A tryptophan sat on one strand of the target, a bacterial metallo-beta-lactamase domain-containing protein, in a hydrophobic stretch of sheet bordered by loops and helices. The starting design, a 65-residue minibinder, laid its second and third helices across this surface.

Target sequence: MIAHLTPGHTKGCTTWTTKIRDGKKIYDVVFVGSQSVLDYKFVGQESYPGITSDFERSFALLNHLPCDIFLASHGSFFHFVKKHEGLLRGDANAFIDPDGYKTYLRESEHEFRNKVAQQKTAQK

Starting binder: MEIEFDPDIAYEEAEKIEKEEMAYDPEILEEVLNLKMAILLAKAKNTKDLIRFYKFFQKIKRKLQ

Co-folded model of the target and the binder:
């Protein structure tokens, strides 16, 4: 398992990657550190020094990670309940969701950029 | 690296953090819980283990809500 520093949501936010075998197939697994964008200050007096650049670098890193199965601290981030129900009904590939990983990152980055833009408009 | 799963250890570490000054820092708590989950997930040999271990850790995490 490999640790990747992906700060922003917290100073120490970390994303973990590993490879997992299922039969003869090897899947890339990403346990993504939260990319939730709370009520942070990004413009002017940052919530912590460097939080804005941290989010930017973290999204750049995360977008380059190979991912077949993504997990997160909250099951809702990757639709765990729906996927698990699918698995129990016989969909062996229910947790293979590279598009869901890309969507999670895209939506999180969009929220980050929106908050930065809003704060730039409101800056004094 | 293989890391053995021990739910009692994961619970004890969470209790220690809550009792220490750092326990009132939600960012440190979140990072510690994610580290413990990553250690557990590293032990998964297949997708079935991965999902089973994830479910188990979510049960532990709910005790902190």
């Amino acid at each position: 398992m490999i640790a990747h520093l992906t700060p922003g949501h917290t100073k120490g936010c970390t994303t973990w990657t590993t490879k997992i075998r299922d039969g003869k197939k090897i899947y890339d697994v990403v346990f993504v550190g939260s990319q939730s964008v709370l009520d942070y200050k990004f413009v002017g007096q940052e919530s912590y020094p460097g939080i804005t650049s941290d989010f930017e670098r973290s999204f750049a890193l995360l977008n380059h990670l190979p991912c077949d199965i993504f997990l997160a601290s909250h099951g809702s981030f990757f639709h765990f309940v729906k996927k698990h129900e699918g698995l129990l009904r016989g969909d062996a590939n229910a947790f293979i969701d590279p598009d869901g990983y890309k969507t999670y990152l895209r939506e999180s980055e969009h929220e980050f950029r929106n908050k930065v833009a809003q704060q730039k408009t409101a800056q004094k | 690296m293989e890391i053995e799963f021990d739910p009692d250890i994961a619970y004890e570490e969470a209790e220690k953090i809550e009792k220490e000054e750092m326990a009132y820092d939600p960012e440190i708590l979140e990072e510690v819980l994610n580290l413990k989950m990553a250690i557990l997930l590293a032990k998964a040999k297949n997708t079935k283990d991965l999902i089973r271990f994830y479910k188990f850790f979510q049960k532990i995490k709910r005790k902190l809500q």

Every structure and change in binding described here was predicted, not measured. Each step made one or more replacements in the parent, the best design up to that point.

## Step 1: Leu50

With valine in place of Leu50, predicted binding came out stronger than for the parent. From the third helix, leucine had touched the target's Ile20, Val29 and Leu71. Valine kept only Ile20, but the binder's Phe57 now met target Phe31 and Ser73, and its Thr47 backbone hydrogen-bonded to target Asp22. The smaller side chain may have let the helix settle differently. Val50 was carried forward.

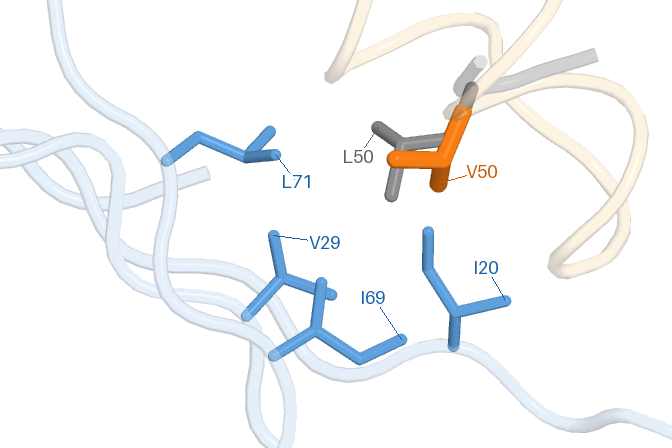
Valine (new, orange) in place of Leu50 (old, gray), with target Ile20, Val29, Ile69 and Leu71 in blue. In every panel, a dashed line is a polar contact in that particular model; the discussion ignores those that don't recur across predictions.

## Step 2: Ile3

Next to the parent, the variant with methionine in place of Ile3 was predicted to bind about equally well. Isoleucine, on the binder's strand, had only grazed target Met1, Ile2 and Ala3, and methionine found no lasting contact. Little seemed at stake, and the parent stayed.

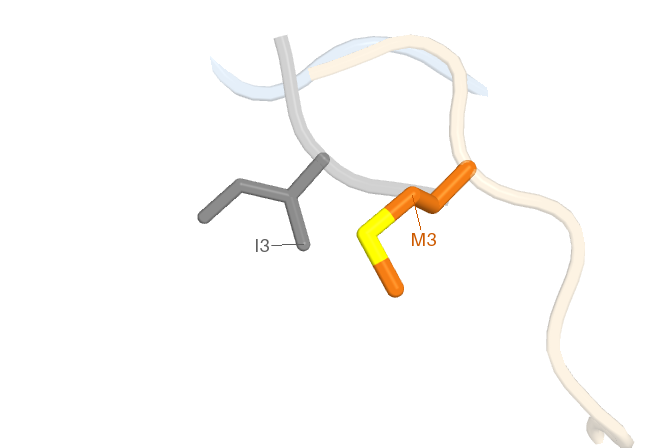
Methionine in place of Ile3, with the old binder overlaid on the new pose and no target residue near enough to draw.

## Step 3: Val50

Within the binder, aspartate in place of Val50 sharply decreased predicted affinity. Valine had rested against target Ile20, whereas the variant could not be placed reliably on the target. Burying a charge among hydrophobic side chains probably cost too much.

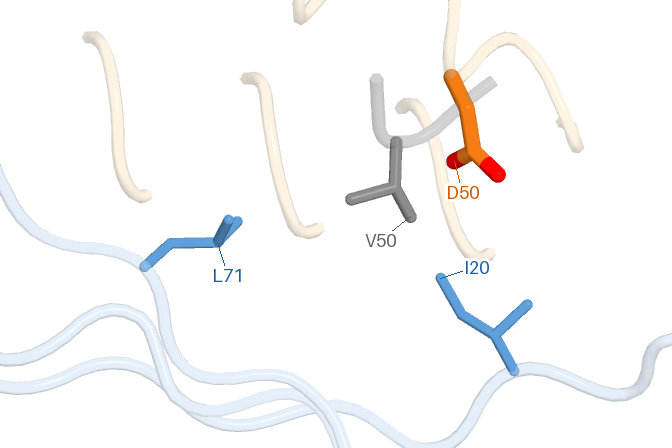
Aspartate in place of Val50, overlaid on the parent's pose beside target Ile20 and Leu71.

## Step 4: Glu31, Leu41, Asn46, Lys55

With isoleucine in place of Glu31, phenylalanine in place of both Leu41 and Asn46, and leucine in place of Lys55, computed binding came out far weaker. On the target, Glu31 had hydrogen-bonded to Thr10, Leu41 had touched Phe31 and Leu71, Asn46 had met Asp22, and Lys55 had lain against Phe80 and His84. No dependable complex emerged, and no single replacement could be blamed.

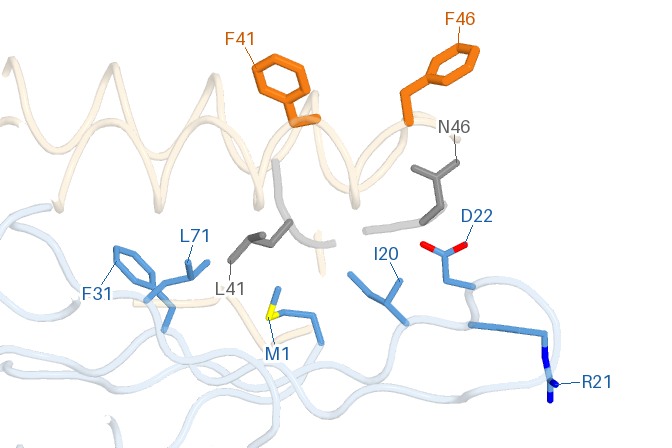
Phenylalanines in place of Leu41 and Asn46, overlaid on the parent's pose near target Ile20, Asp22, Phe31 and Leu71.

## Step 5: Ala44

Next to the parent, the variant with leucine in place of Ala44 was predicted to bind far worse. This loop alanine had just brushed target Ile20, and with leucine the binder's position became uncertain. The turn between the helices may have lacked room for more bulk.

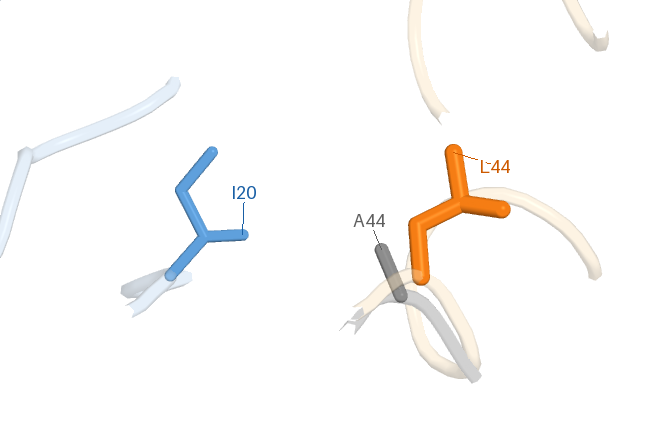
Leucine in place of Ala44, near target Ile20.

## Step 6: Glu31

Leucine in place of Glu31 left predicted affinity essentially unaltered. This second-helix position lost its hydrogen bond to target Thr10 and its contact with Cys13 but still touched Gly12. The binder's Lys61 gained a hydrogen bond to target Ser73, perhaps compensating. Glutamate was kept.

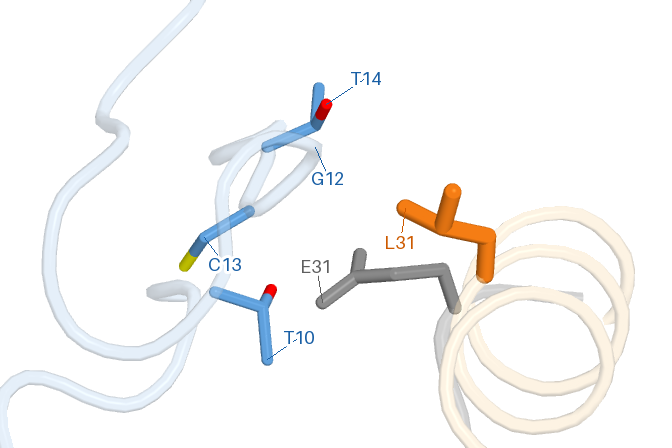
Leucine in place of Glu31, beside target Thr10, Gly12, Cys13 and Thr14.

## Step 7: Glu27, Glu31, Leu41, Phe57

With lysine in place of both Glu27 and Glu31, phenylalanine in place of Leu41 and methionine in place of Phe57, modelled binding came out far weaker. The glutamates had contacted target Thr10, and the other two target Phe31. No convincing bound arrangement remained. Charge reversal or disturbed packing could have been responsible.

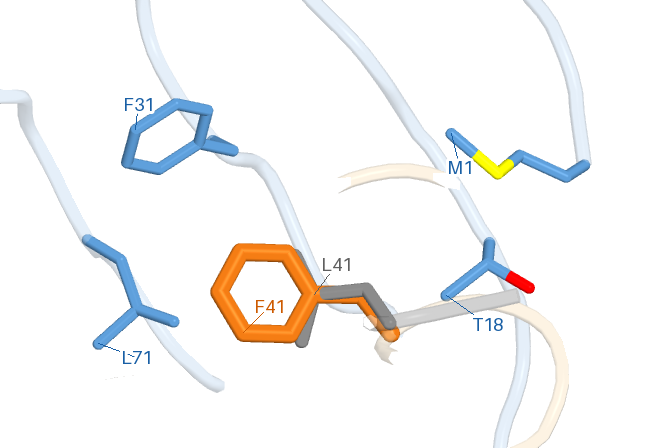
Phenylalanine in place of Leu41, among target Met1, Thr18, Phe31 and Leu71.

## Step 8: Met37

Next to the parent, the variant with leucine in place of Met37 was expected to bind about as well. Both side chains reached from the second helix to target Phe31, suggesting that either hydrophobic shape suited the ring. Methionine stayed.

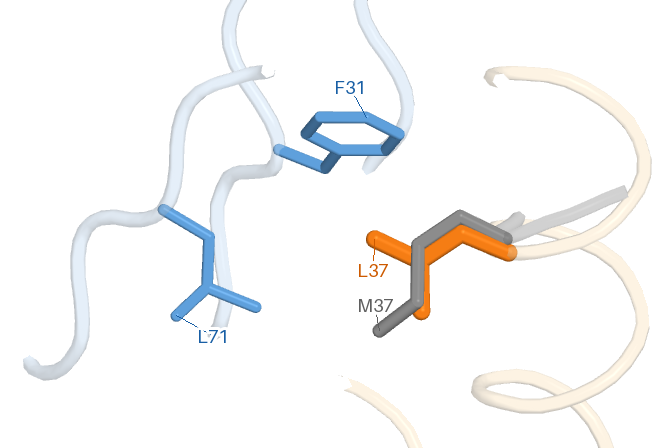
Leucine in place of Met37, beside target Phe31 and Leu71.

## Step 9: Asn46

Within the binder, leucine in place of Asn46 greatly decreased computed affinity. Asparagine had touched target Asp22 from the loop before the third helix, and the variant had no well-defined placement. Asparagine often caps the start of a helix, a role leucine could not have filled, though the contacts alone did not establish this.

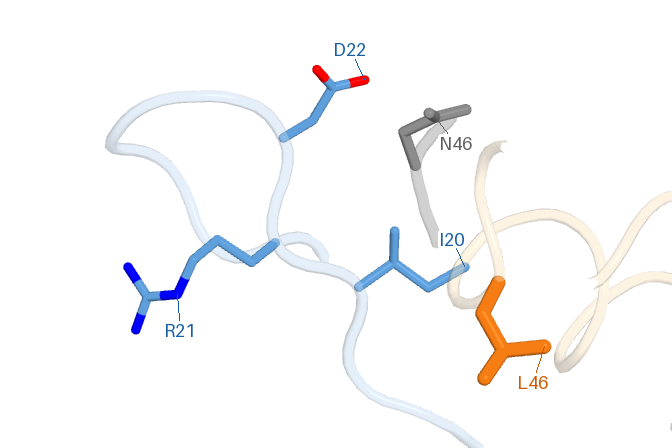
Leucine in place of Asn46, overlaid on the parent's pose near target Ile20, Arg21 and Asp22.

## Step 10: Tyr54

With leucine in place of Tyr54, predicted binding came out far weaker than for the parent. This third-helix tyrosine had hydrogen-bonded to the target backbone at Ala72 and Gly75 while nestling against Phe78 and Phe80. Leucine offered neither hydroxyl nor aromatic ring, which probably explained why no reliable complex appeared.

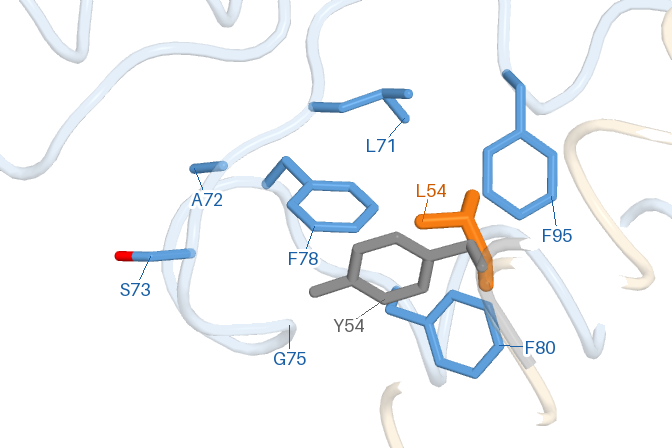
Leucine in place of Tyr54, among target Ala72, Gly75, Phe78 and Phe80.

## Step 11: Glu31, Met37, Thr47, Gln58

The variant with tyrosine in place of Glu31, valine in place of both Met37 and Gln58, and methionine in place of Thr47 was predicted to bind far worse than the parent. Its position on the target was unresolved. Thr47 had hydrogen-bonded to target Asp22 and touched Tyr27, but its replacement was not isolated. The new valines, which generally favor helices poorly, might also have contributed.

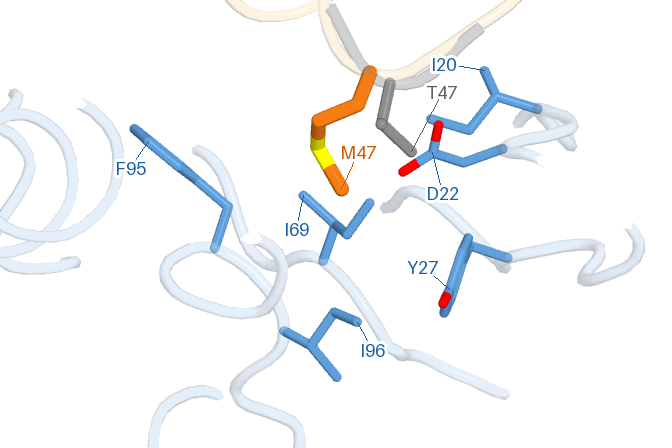
Methionine in place of Thr47, near target Asp22, Tyr27 and Ile69.

## Step 12: Glu31

Glutamine in place of Glu31 made no clear difference to modelled affinity. The neutral amide only skimmed target Thr10 and Gly12, while the binder's Asn34 and Lys61 gained hydrogen bonds to target Ser73. As with leucine, the negative charge appeared dispensable. The parent was retained.

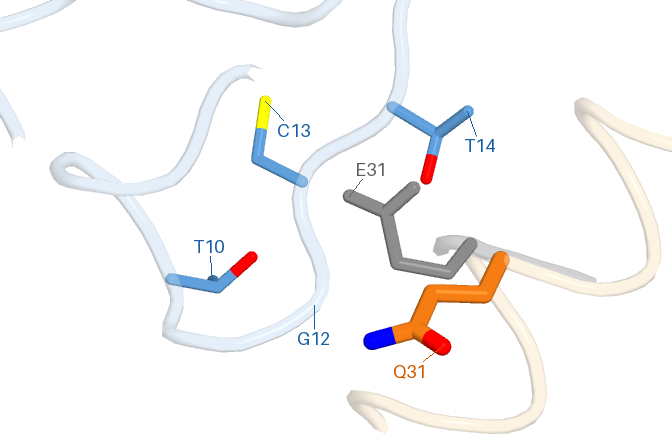
Glutamine in place of Glu31, beside target Thr10, Gly12, Cys13 and Thr14.

## Step 13: Glu18, Ala23, Asn34, Thr47

With methionine in place of Glu18, glycine in place of Ala23, aspartate in place of Asn34 and isoleucine in place of Thr47, predicted binding came out far stronger than for the parent. On the first helix, where glutamate had made no lasting contact, Met18 reached target Ala3, Thr14 and Trp16, the sheet's tryptophan. Gly23 grazed target Gly12, and Asp34 still touched target Phe31. Ile47 gave up threonine's side-chain hydrogen bond to target Asp22, kept the backbone one, and added contact with target Ile69.

The binder's Met1 and Ile3 also formed backbone hydrogen bonds with target Leu5 and Ala3, respectively, pairing strand with strand. Wider hydrophobic coverage and this pairing plausibly drove the gain, though no replacement could be credited alone. All four were carried forward.

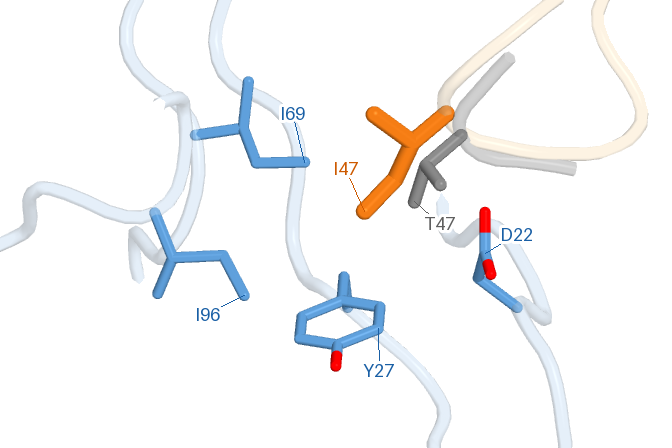
Isoleucine in place of Thr47, among target Asp22, Tyr27, Ile69 and Ile96.

## Step 14: Glu2, Met37, Ile51, Phe57

Next to the new parent, the variant with aspartate in place of Glu2, arginine in place of Met37, leucine in place of Ile51 and tyrosine in place of Phe57 was predicted to bind far worse. On the target, Glu2 had hydrogen-bonded to His4, Met37 had touched Phe31, Ile51 had met Phe80 and Phe95, and Phe57 had reached Ser73. No trustworthy placement emerged. A charge beside target Phe31 was one possible cause among several.

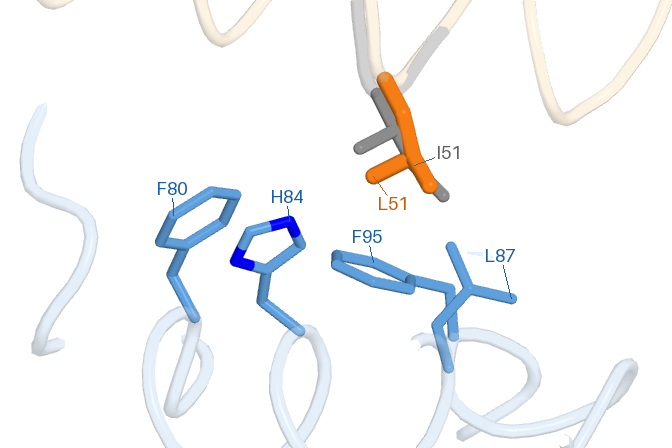
Leucine in place of Ile51, among target Phe80, His84, Leu87 and Phe95.

## Step 15: Leu35

Within the binder, valine in place of Leu35 steeply decreased predicted affinity. Both residues touched target Trp16 from the second helix, so that contact alone did not explain the drop. However, the binder's Met18 lost target Ala3, and its Phe5 lost a backbone hydrogen bond with target Met1. The shorter side chain may have unsettled the neighboring packing.

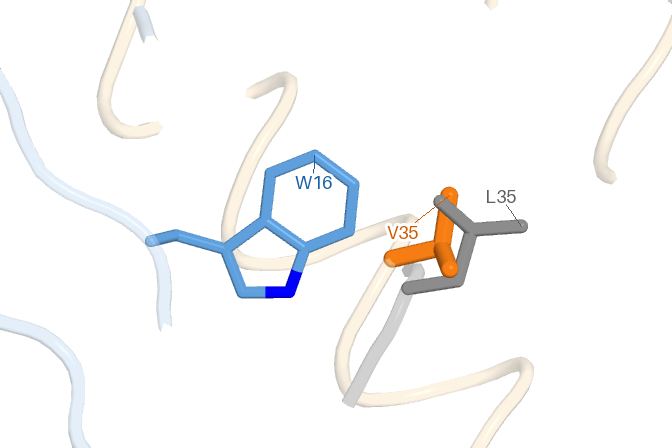
Valine in place of Leu35, beside target Trp16.

## Step 16: Met1, Glu2, Met18, Glu30

With glycine in place of the binder's Met1, arginine in place of Glu2, glutamine in place of Met18 and aspartate in place of Glu30, computed binding came out far weaker. Gly1, Arg2 and Asp30 lost hydrogen bonds to target Leu5, His4 and His9, respectively, and polar Gln18 let go of the patch around target Trp16. This fitted a role for Met18 without isolating it.

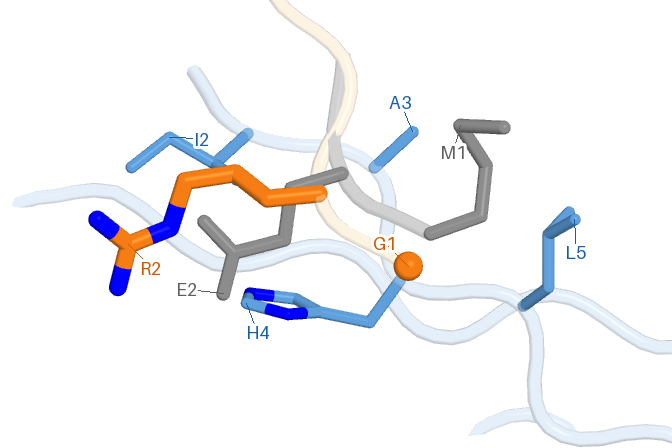
Arginine in place of Glu2 and glycine in place of Met1, along target Ile2, Ala3, His4 and Leu5.

## Step 17: Ile3

Next to the parent, the variant with valine in place of Ile3 was predicted to bind about equally well. The backbone hydrogen bond with target Ala3 persisted, probably because both beta-branched residues suit a strand. Isoleucine stayed.

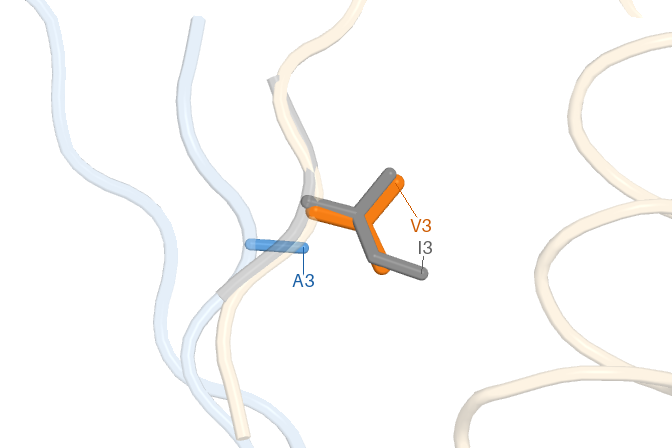
Valine in place of Ile3, beside target Ala3.

## What the target wanted

The best design came from step 13 and was predicted to bind far better than the start, with a confidently modelled interface. It differed from the start by Met18, Gly23, Asp34, Ile47 and Val50.

Final binder: MEIEFDPDIAYEEAEKIMKEEMGYDPEILEEVLDLKMAILLAKAKNIKDVIRFYKFFQKIKRKLQ

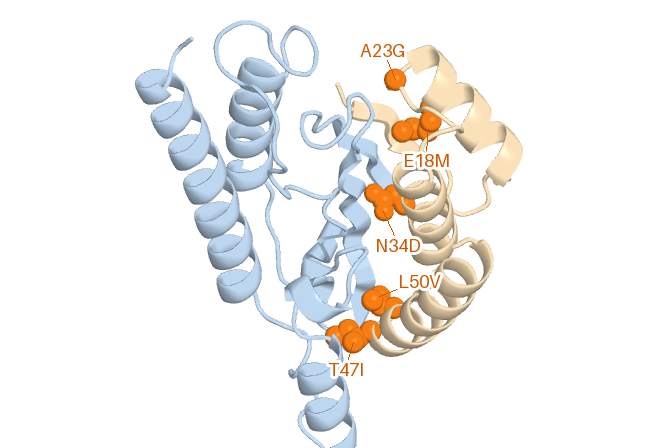
The final complex, with the target pale blue, the binder pale orange and side chains that differ from the start as orange spheres.

The predictions favored hydrophobic cover for the target's sheet. Target Trp16 was best served by leucine rather than valine at binder position 35, and target Ile20 by valine rather than leucine at 50, so size had to be judged site by site. Methionine or leucine at 37 suited target Phe31. Tyr54 combined aromatic packing with hydrogen bonds to the target backbone. Hydrophobic Met18 and Ile47, along with pairing to the target's first strand, were favored as part of a group of changes.

Binder positions 3 and 31 tolerated the single replacements tried. The predictions disfavored aspartate at 50, leucine in place of Tyr54, and leucine in the loop at 44 or 46, where a small alanine and a polar asparagine did far better.